Student: The target is a DnaJ domain-containing protein from unclassified Lachnospiraceae, possibly just one domain of it: MDQPVYSAEKEQEVVNQWLFQDTVEFEREKEELKRERLELEKMRRQLQWDMEDFERKVAFEEQKLERERQLFEMKWKLLEKEAANLANERDEFNYKVREFESSILHDSAITDKDCSLLFRGVTNELALKKRYKDLMKIYHPDNLAGDTKIVQEISKQYEEMQTQFRARY

The starting minibinder is: SEKREVQRIIRRLFLIVAEKGAQSTDPEEQEVYERIQELLAEAFELVSAEDASQRDKSEVMDKNRELYRAVKSGDEEEMRRLVREYS

Structure prediction before any mutation:
Amino acid sequence: MDQPVYSAEKEQEVVNQWLFQDTVEFEREKEELKRERLELEKMRRQLQWDMEDFERKVAFEEQKLERERQLFEMKWKLLEKEAANLANERDEFNYKVREFESSILHDSAITDKDCSLLFRGVTNELALKKRYKDLMKIYHPDNLAGDTKIVQEISKQYEEMQTQFRARY
Amino acid sequence: SEKREVQRIIRRLFLIVAEKGAQSTDPEEQEVYERIQELLAEAFELVSAEDASQRDKSEVMDKNRELYRAVKSGDEEEMRRLVREYS
Repeated sequence: MDQPVYSAEKEQEVVNQWLFQDTVEFEREKEELKRERLELEKMRRQLQWDMEDFERKVAFEEQKLERERQLFEMKWKLLEKEAANLANERDEFNYKVREFESSILHDSAITDKDCSLLFRGVTNELALKKRYKDLMKIYHPDNLAGDTKIVQEISKQYEEMQTQFRARY
Repeated sequence: SEKREVQRIIRRLFLIVAEKGAQSTDPEEQEVYERIQELLAEAFELVSAEDASQRDKSEVMDKNRELYRAVKSGDEEEMRRLVREYS
């Protein structure tokens, strides 16, 4: 008989409430997904920028390393050339020394014991002082090759000759 | 060492020059030998310095060799030329 208006209207109101609530939830989820998508796009753009920035930094460092490698190779080549030059100079010097010593050994007949020979050709006191100064440069024991005994004999010879020259005048 | 070798050579050369000078009877030739002795003493001082370079030692050896050859040959004009050049 009478279908309650309440029953039909109440059922329609419940259905409408579900549809409205589902619509509100759907729109809320849709807005959340939209915000998440925008956040992900920002992150993706930032990551792309960071990757491009990193690639530029890597390229710069690689170019810097290549320049440093080229400088090192240039310096190494100069060092090798200088080392070769020094080796050649040493070999040339050693050859000159050996050749010269060979020549002098055959020419020298003088014994180390004749200090009077070192003063031969000296004719006056001024020349005597000059010769003595030169001999002290060569034979003084403070030099690496000096000999204390020969210095004493040179000094003795100097004093004897100095006395002789002064006695003449 | 290289320094000691050069020093030993200069000492021997000084003695050779001293003997040649003593054998000479010409005063002008004697003066040349004395000038060479002075050059050898200067060379000894140069080589003996703590800061003497390898180049310094090599130059001294070149000069001493030329002086030795001139003294050995008795070539007075060559000796005078070298004394002028090396002074």

Tutor: Every structure and binding outcome we discuss is a computational prediction, not a measurement.

Student: In the first round, does E2->L + R11->L make the binder–target association less stable?

Tutor: Yes, it is predicted to be less stable. In the starting binder's first helix, E2 rests against target F93, while R11 touches target I138 and Y139 and hydrogen-bonds to the I138 backbone. Leucine's side chain cannot make that bond. The variant has no reliable placement on the target, so neither swap can be singled out. We keep the starting design.

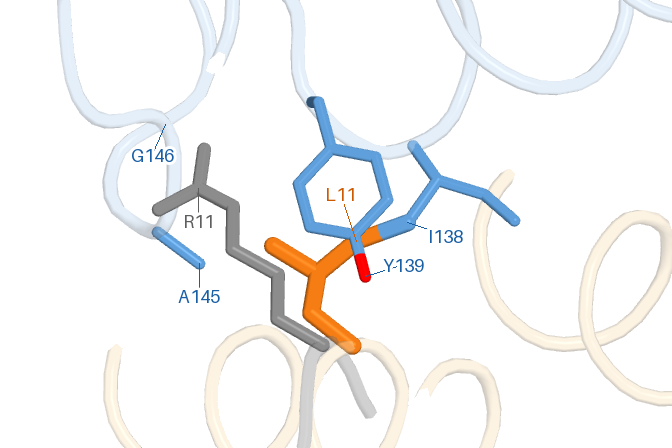
R11->L near target I138 and Y139, with the old side chain gray, the new one orange and target residues blue. Only one of the repeated predictions is pictured each time, with dashes for its possible hydrogen bonds; the discussion ignores those that don't recur across predictions.

Student: Is F44->Q, in the second helix, bad news for binding?

Tutor: No, good news: predicted binding rises. F44 lies against target K137, I138 and N143. Glutamine stays against K137 and I138, reaches P141 and hydrogen-bonds to the I138 backbone. That end of a target helix probably suits an amide, which can satisfy backbone groups as a phenyl ring cannot. This becomes the best design so far.

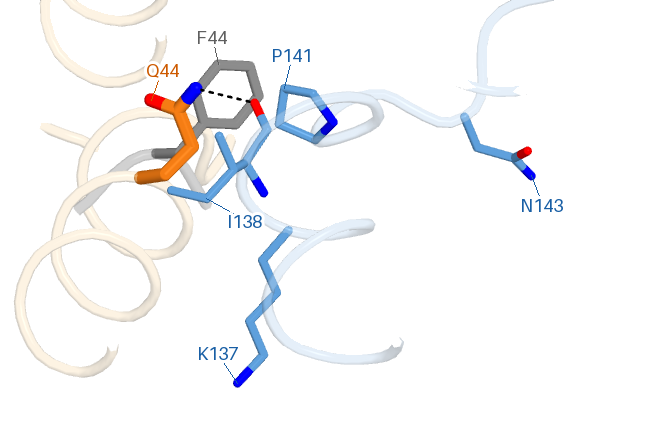
F44->Q with target K137, I138, P141 and N143.

Student: Judge the A41->D variant: does binding drop?

Tutor: Yes, it drops sharply in the prediction. A41, in the second helix, nestles against target D134, K137 and I138. Aspartate still touches K137 and I138 but brings its negative charge close to D134, so repulsion in a tight space is a likely cause. Alanine stays.

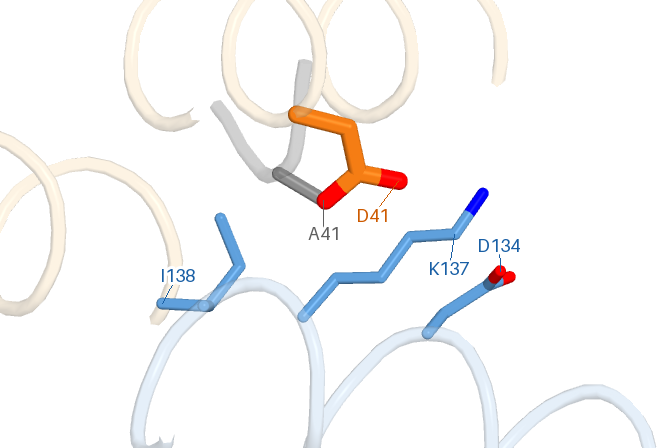
A41->D beside target D134, K137 and I138.

Student: Does V6->L + E19->N strengthen or weaken the complex?

Tutor: Neither, as modelled. Both sit in the first helix. Leucine meets target F93 just as valine does. Position 19 stays against target I110 and trades a salt bridge with K113 for a hydrogen bond to R120. Replacing one polar link with another may be an even exchange. Neither swap is kept.

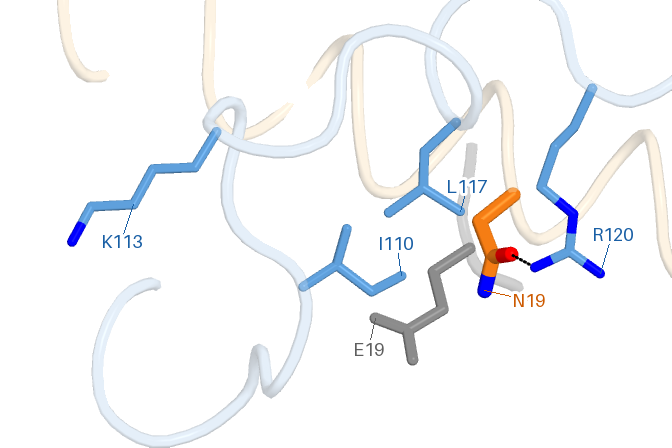
E19->N among target I110, K113, L117 and R120.

Student: Does Q54->L + S58->V, in the third helix, make the association less stable?

Tutor: No, predicted stability is about the same. Q54 only grazes target F93, whereas leucine lies against E89, R90 and F93. Valine at 58 keeps serine's F93 contact and adds target E92 and K96. However, binder M61 loses F93 and binder R65 loses F100, which may offset the gains. We carry neither forward.

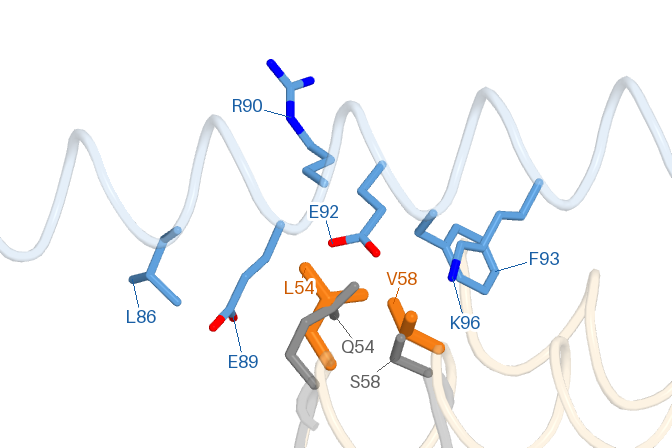
Q54->L + S58->V near target E89, R90, E92, F93 and K96.

Student: Is R11->L + N64->D bad news for binding?

Tutor: Yes, predicted binding suffers badly. R11 lies along target I138 and Y139, and N64, in the third helix, touches target F100. The swaps remove a positive charge and put a negative one where an aromatic ring would meet it. No dependable complex emerges, so new contacts can't be read. Both variants containing R11->L lose ground, which casts suspicion on it without isolating it. Both swaps are discarded.

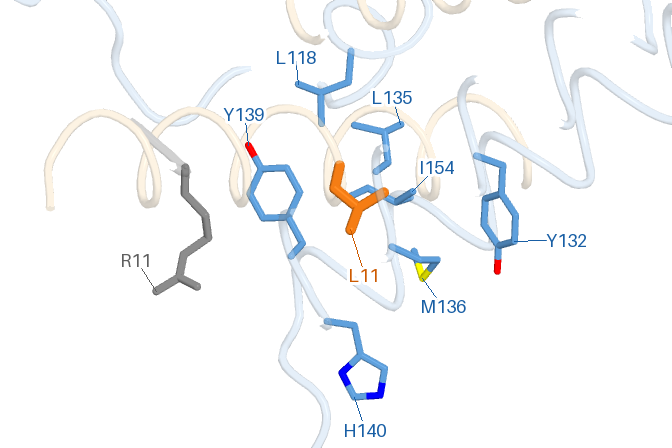
R11->L laid onto the earlier design's pose, near target L135, M136 and Y139.

Student: Judge S48->A + Y68->W: does binding drop?

Tutor: No, computed binding climbs. Position 48, in the second helix, touches target P141 as either serine or alanine. Y68, in the third, lies against target F100 and I104 and hydrogen-bonds to D107, yet tryptophan finds no consistent partner here. Those contacts don't explain the gain. Elsewhere, binder F14 picks up target R131 and D134, and binder L15 picks up L117, so the binder may sit differently. Both swaps enter the best design so far.

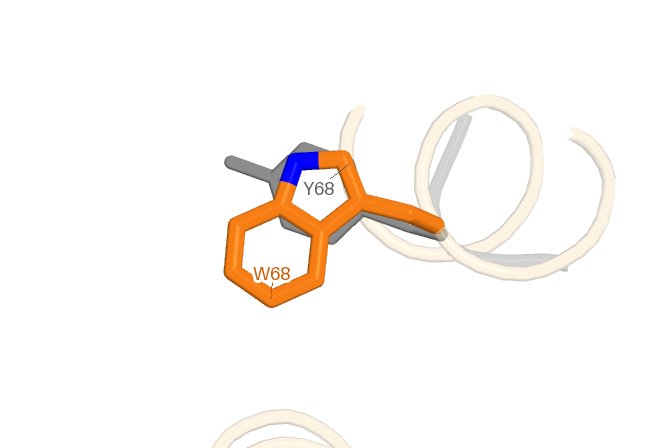
Y68->W with the old binder laid onto the new pose and no target residue near enough to draw.

Student: Does E2->P + A18->Q strengthen or weaken the complex?

Tutor: The prediction is that it strengthens it. In the first helix, E2 now has no lasting contact, while proline, often tolerated at a helix's start, meets target N94. A18 only brushes target L117, R120 and R131. The longer glutamine hydrogen-bonds to the L117 backbone and to R131. Binder R12 also gains target L105, T111 and D112. The new bonds are a plausible reason, though the swaps share the credit. Both join the best design so far.

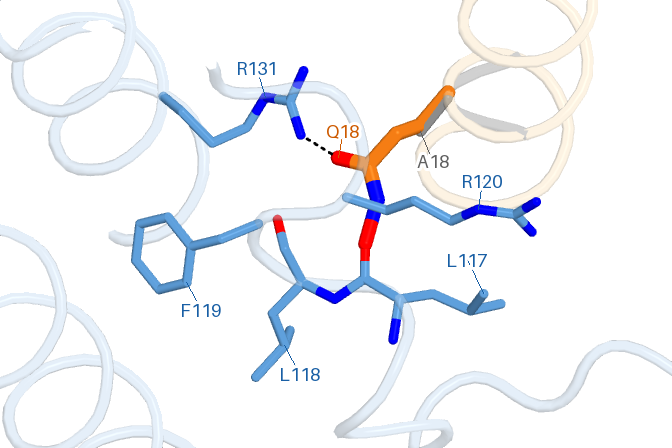
A18->Q with the old binder laid onto the new pose, near target L117, R120 and R131.

Student: Does A48->S + R65->Y make the association less stable?

Tutor: No, modelled stability hardly changes. Going back to serine at 48 loses the steady contact with target P141. In the third helix, tyrosine meets target F100 just as R65 does, since either a ring or arginine's long stem can lie against phenylalanine. The pair offers no advantage and is left behind.

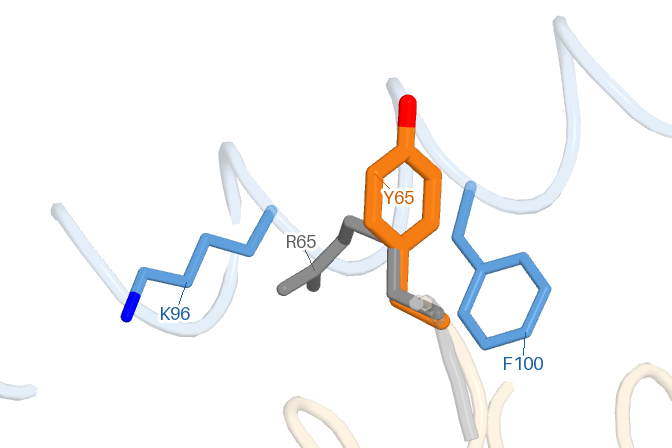
R65->Y beside target K96 and F100.

Student: Is Q7->D + A41->R bad news for binding?

Tutor: Yes, it is expected to suffer greatly. Q7, in the first helix, just skims target P141, while A41 fits against target K137 and I138. The variant can't be placed with confidence. Arginine may be too bulky there and could repel K137, but the aspartate at 7 may contribute too. We keep neither.

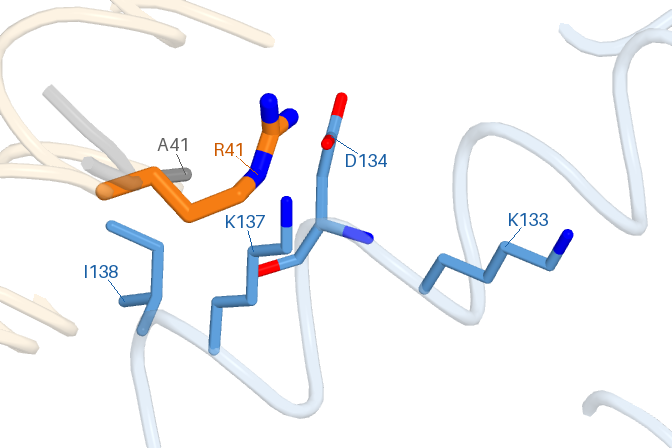
A41->R laid onto the earlier design's pose, near target D134, K137 and I138.

Student: Judge I10->F + R12->H, in the first helix: does binding drop?

Tutor: Yes, predicted binding drops. Position 10 hardly reaches target I138 with either side chain. Histidine keeps R12's contacts with target I104, L105, T111 and D112, and adds hydrogen bonds to the I110 and D112 backbone. That doesn't explain a decline, although binder Q44 loses its hydrogen bond to I138 and binder A48 loses P141. The pair is set aside.

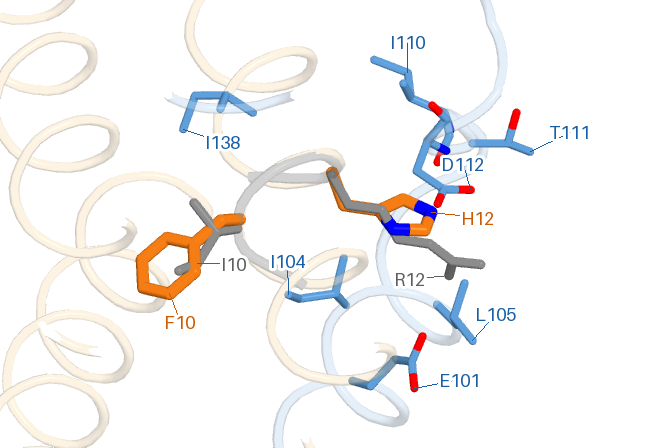
I10->F + R12->H with target I104, L105, I110, T111, D112 and I138.

Student: Does Q37->M strengthen or weaken the complex?

Tutor: It weakens the modelled complex. Q37, in the second helix, is at the edge of contact with target R131, and methionine settles against it. Meanwhile binder R8 and R11 lose target D112, and binder R12 loses T111. The added contact may come with a shift that loosens the hold on that target loop. Glutamine stays.

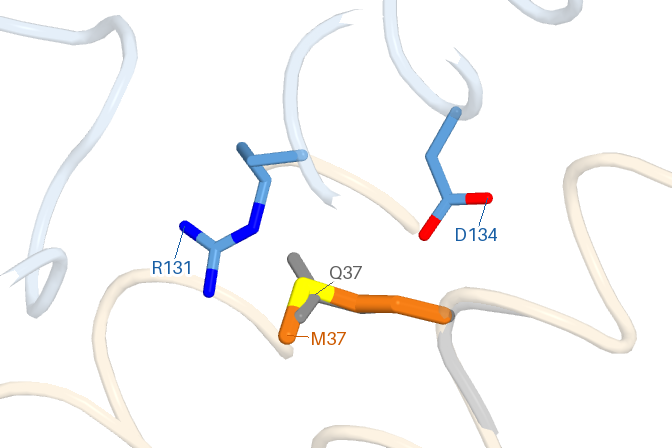
Q37->M with the old binder laid onto the new pose, near target R131 and D134.

Student: Does R12->T make the association less stable?

Tutor: Yes, much less stable by prediction. R12 stretches across target I104 and L105 to T111 and D112 in the loop. Threonine reaches only I104, and binder R8 and R11 lose D112 too. A short, neutral side chain seems a poor substitute beside this acidic loop, so we keep arginine.

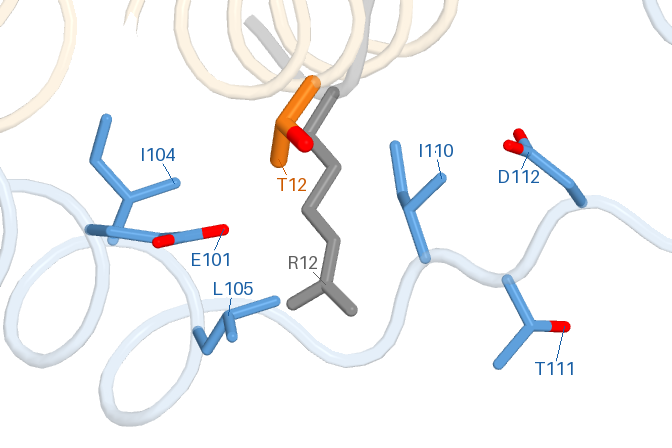
R12->T near target I104, L105, T111 and D112.

Student: Is E19->Y bad news for binding?

Tutor: Yes, computed binding suffers heavily. E19 now touches target I110 and forms a salt bridge with R120. Tyrosine retains only I110, and binder R11 and R12 lose target D112. Asparagine, tolerated earlier alongside V6->L, is also uncharged but does hydrogen-bond to R120. The trouble may therefore be bulk and the missing polar link, more than charge alone. E19 remains.

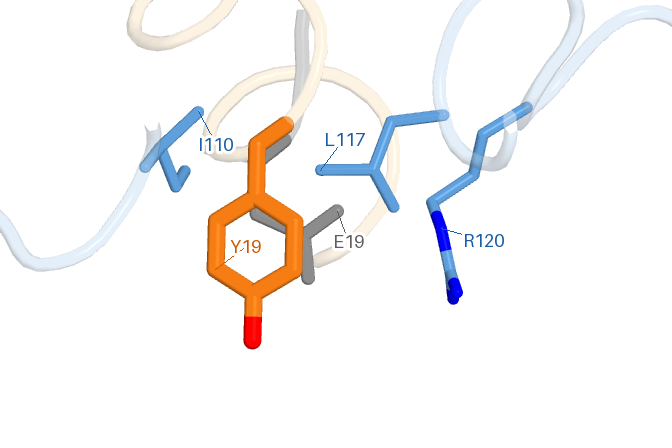
E19->Y with target I110, L117 and R120.

Student: Judge A41->S + S58->D: does binding drop?

Tutor: Yes, the prediction shows a steep drop. Serine at 41 keeps alanine's contacts with target K137 and I138 and adds a hydrogen bond to D134. Position 58 still meets target F93, now with a charge against the ring, which may be costly. Binder R8 and R11 also lose target D112. We can't apportion the blame, and neither swap is kept.

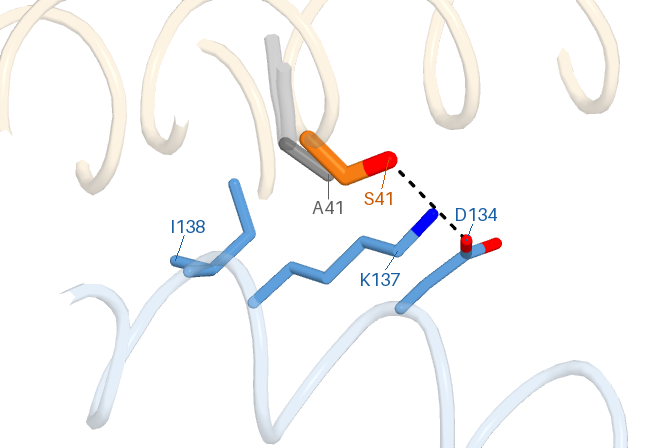
A41->S beside target D134, K137 and I138.

Student: Does R12->H on its own strengthen or weaken the complex?

Tutor: It weakens the predicted complex greatly. Histidine keeps target I104 and L105 but loses arginine's contacts with T111 and D112, and binder R8 and R11 also let go of D112. Histidine does reach the loop when paired with I10->F, yet that variant falls short too. Its shorter, mostly uncharged side chain probably holds this region less dependably. R12 stays.

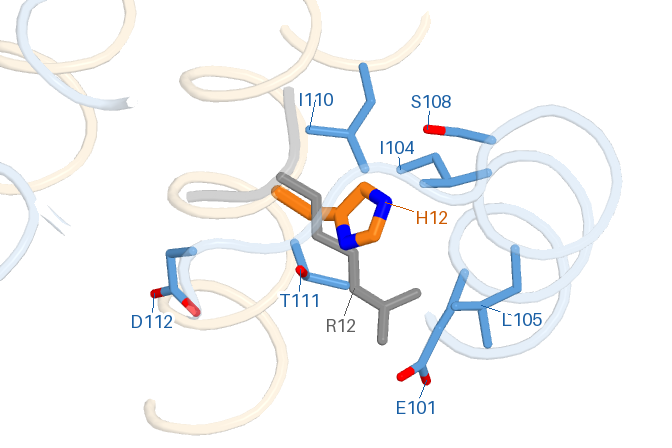
R12->H near target I104, L105, T111 and D112.

Student: Does I9->F + L15->E make the association less stable?

Tutor: Yes, it is expected to be far less stable, with no trustworthy arrangement of the complex. In the first helix, I9 fits against target V97, F100 and E101, and L15 against target I110, D112 and L117. Phenylalanine could crowd the first site, while glutamate would put negative charge among nonpolar residues and beside D112. Either could be responsible, and both are discarded.

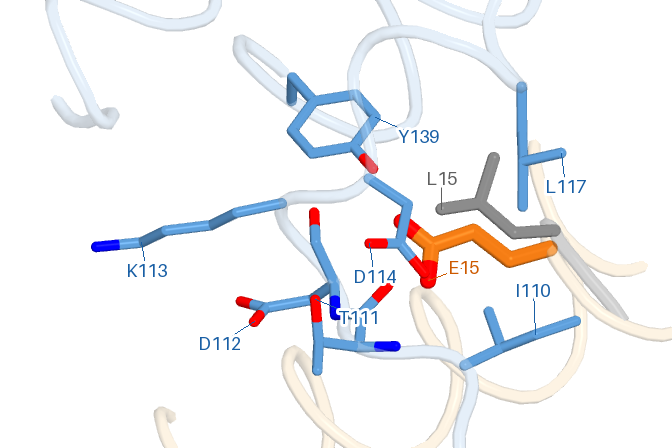
L15->E laid onto the earlier design's pose, near target I110, D112 and L117.

Student: Which design is best overall?

Tutor: The one from round eight, carrying E2->P + A18->Q + F44->Q + S48->A + Y68->W. Its predicted binding is far better than the start's, and its interface is modelled with confidence. Its sequence is: SPKREVQRIIRRLFLIVQEKGAQSTDPEEQEVYERIQELLAEAQELVAAEDASQRDKSEVMDKNRELWRAVKSGDEEEMRRLVREYS

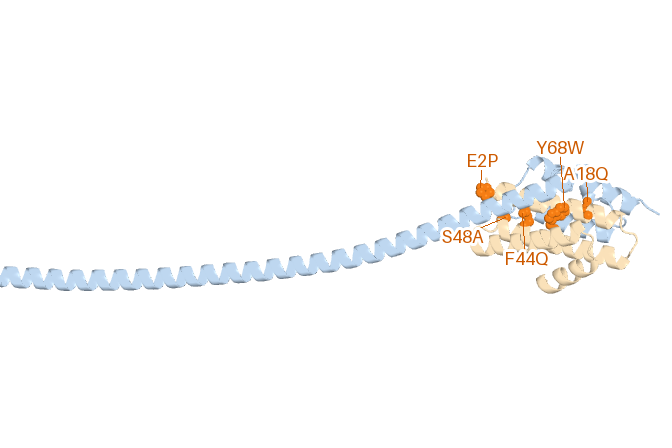
The final complex, with the target pale blue, the binder pale orange and side chains that differ from the start as orange spheres.

Student: So what does this target want from a binder?

Tutor: The predictions favor nonpolar cover for the target's F93, V97, F100 and I104, supplied by binder V6, I9, L13, M61 and W68, which does make contact in the final model. Binder F14 covers target L135 and I138, and binder L15 covers I110 and L117.

Around that, they favor long, positive side chains near target D112: binder R8, R11 and especially R12. They also favor polar partners, with binder Q18 bonding to the target's L117 backbone and R131, E19 pairing with R120, and Q44 bonding to the I138 backbone. Binder position 41 does best as a small alanine against target K137 and I138.

The predictions argue against an acid at 41 beside target D134, a shorter side chain at 12, and tyrosine at 19. Leucine at 11 and glutamate at 15 are suspect, though each appears only with another swap. Extra contacts alone are no guarantee, since several variants gain one locally while losing the target's D112 loop, and their predicted binding falls.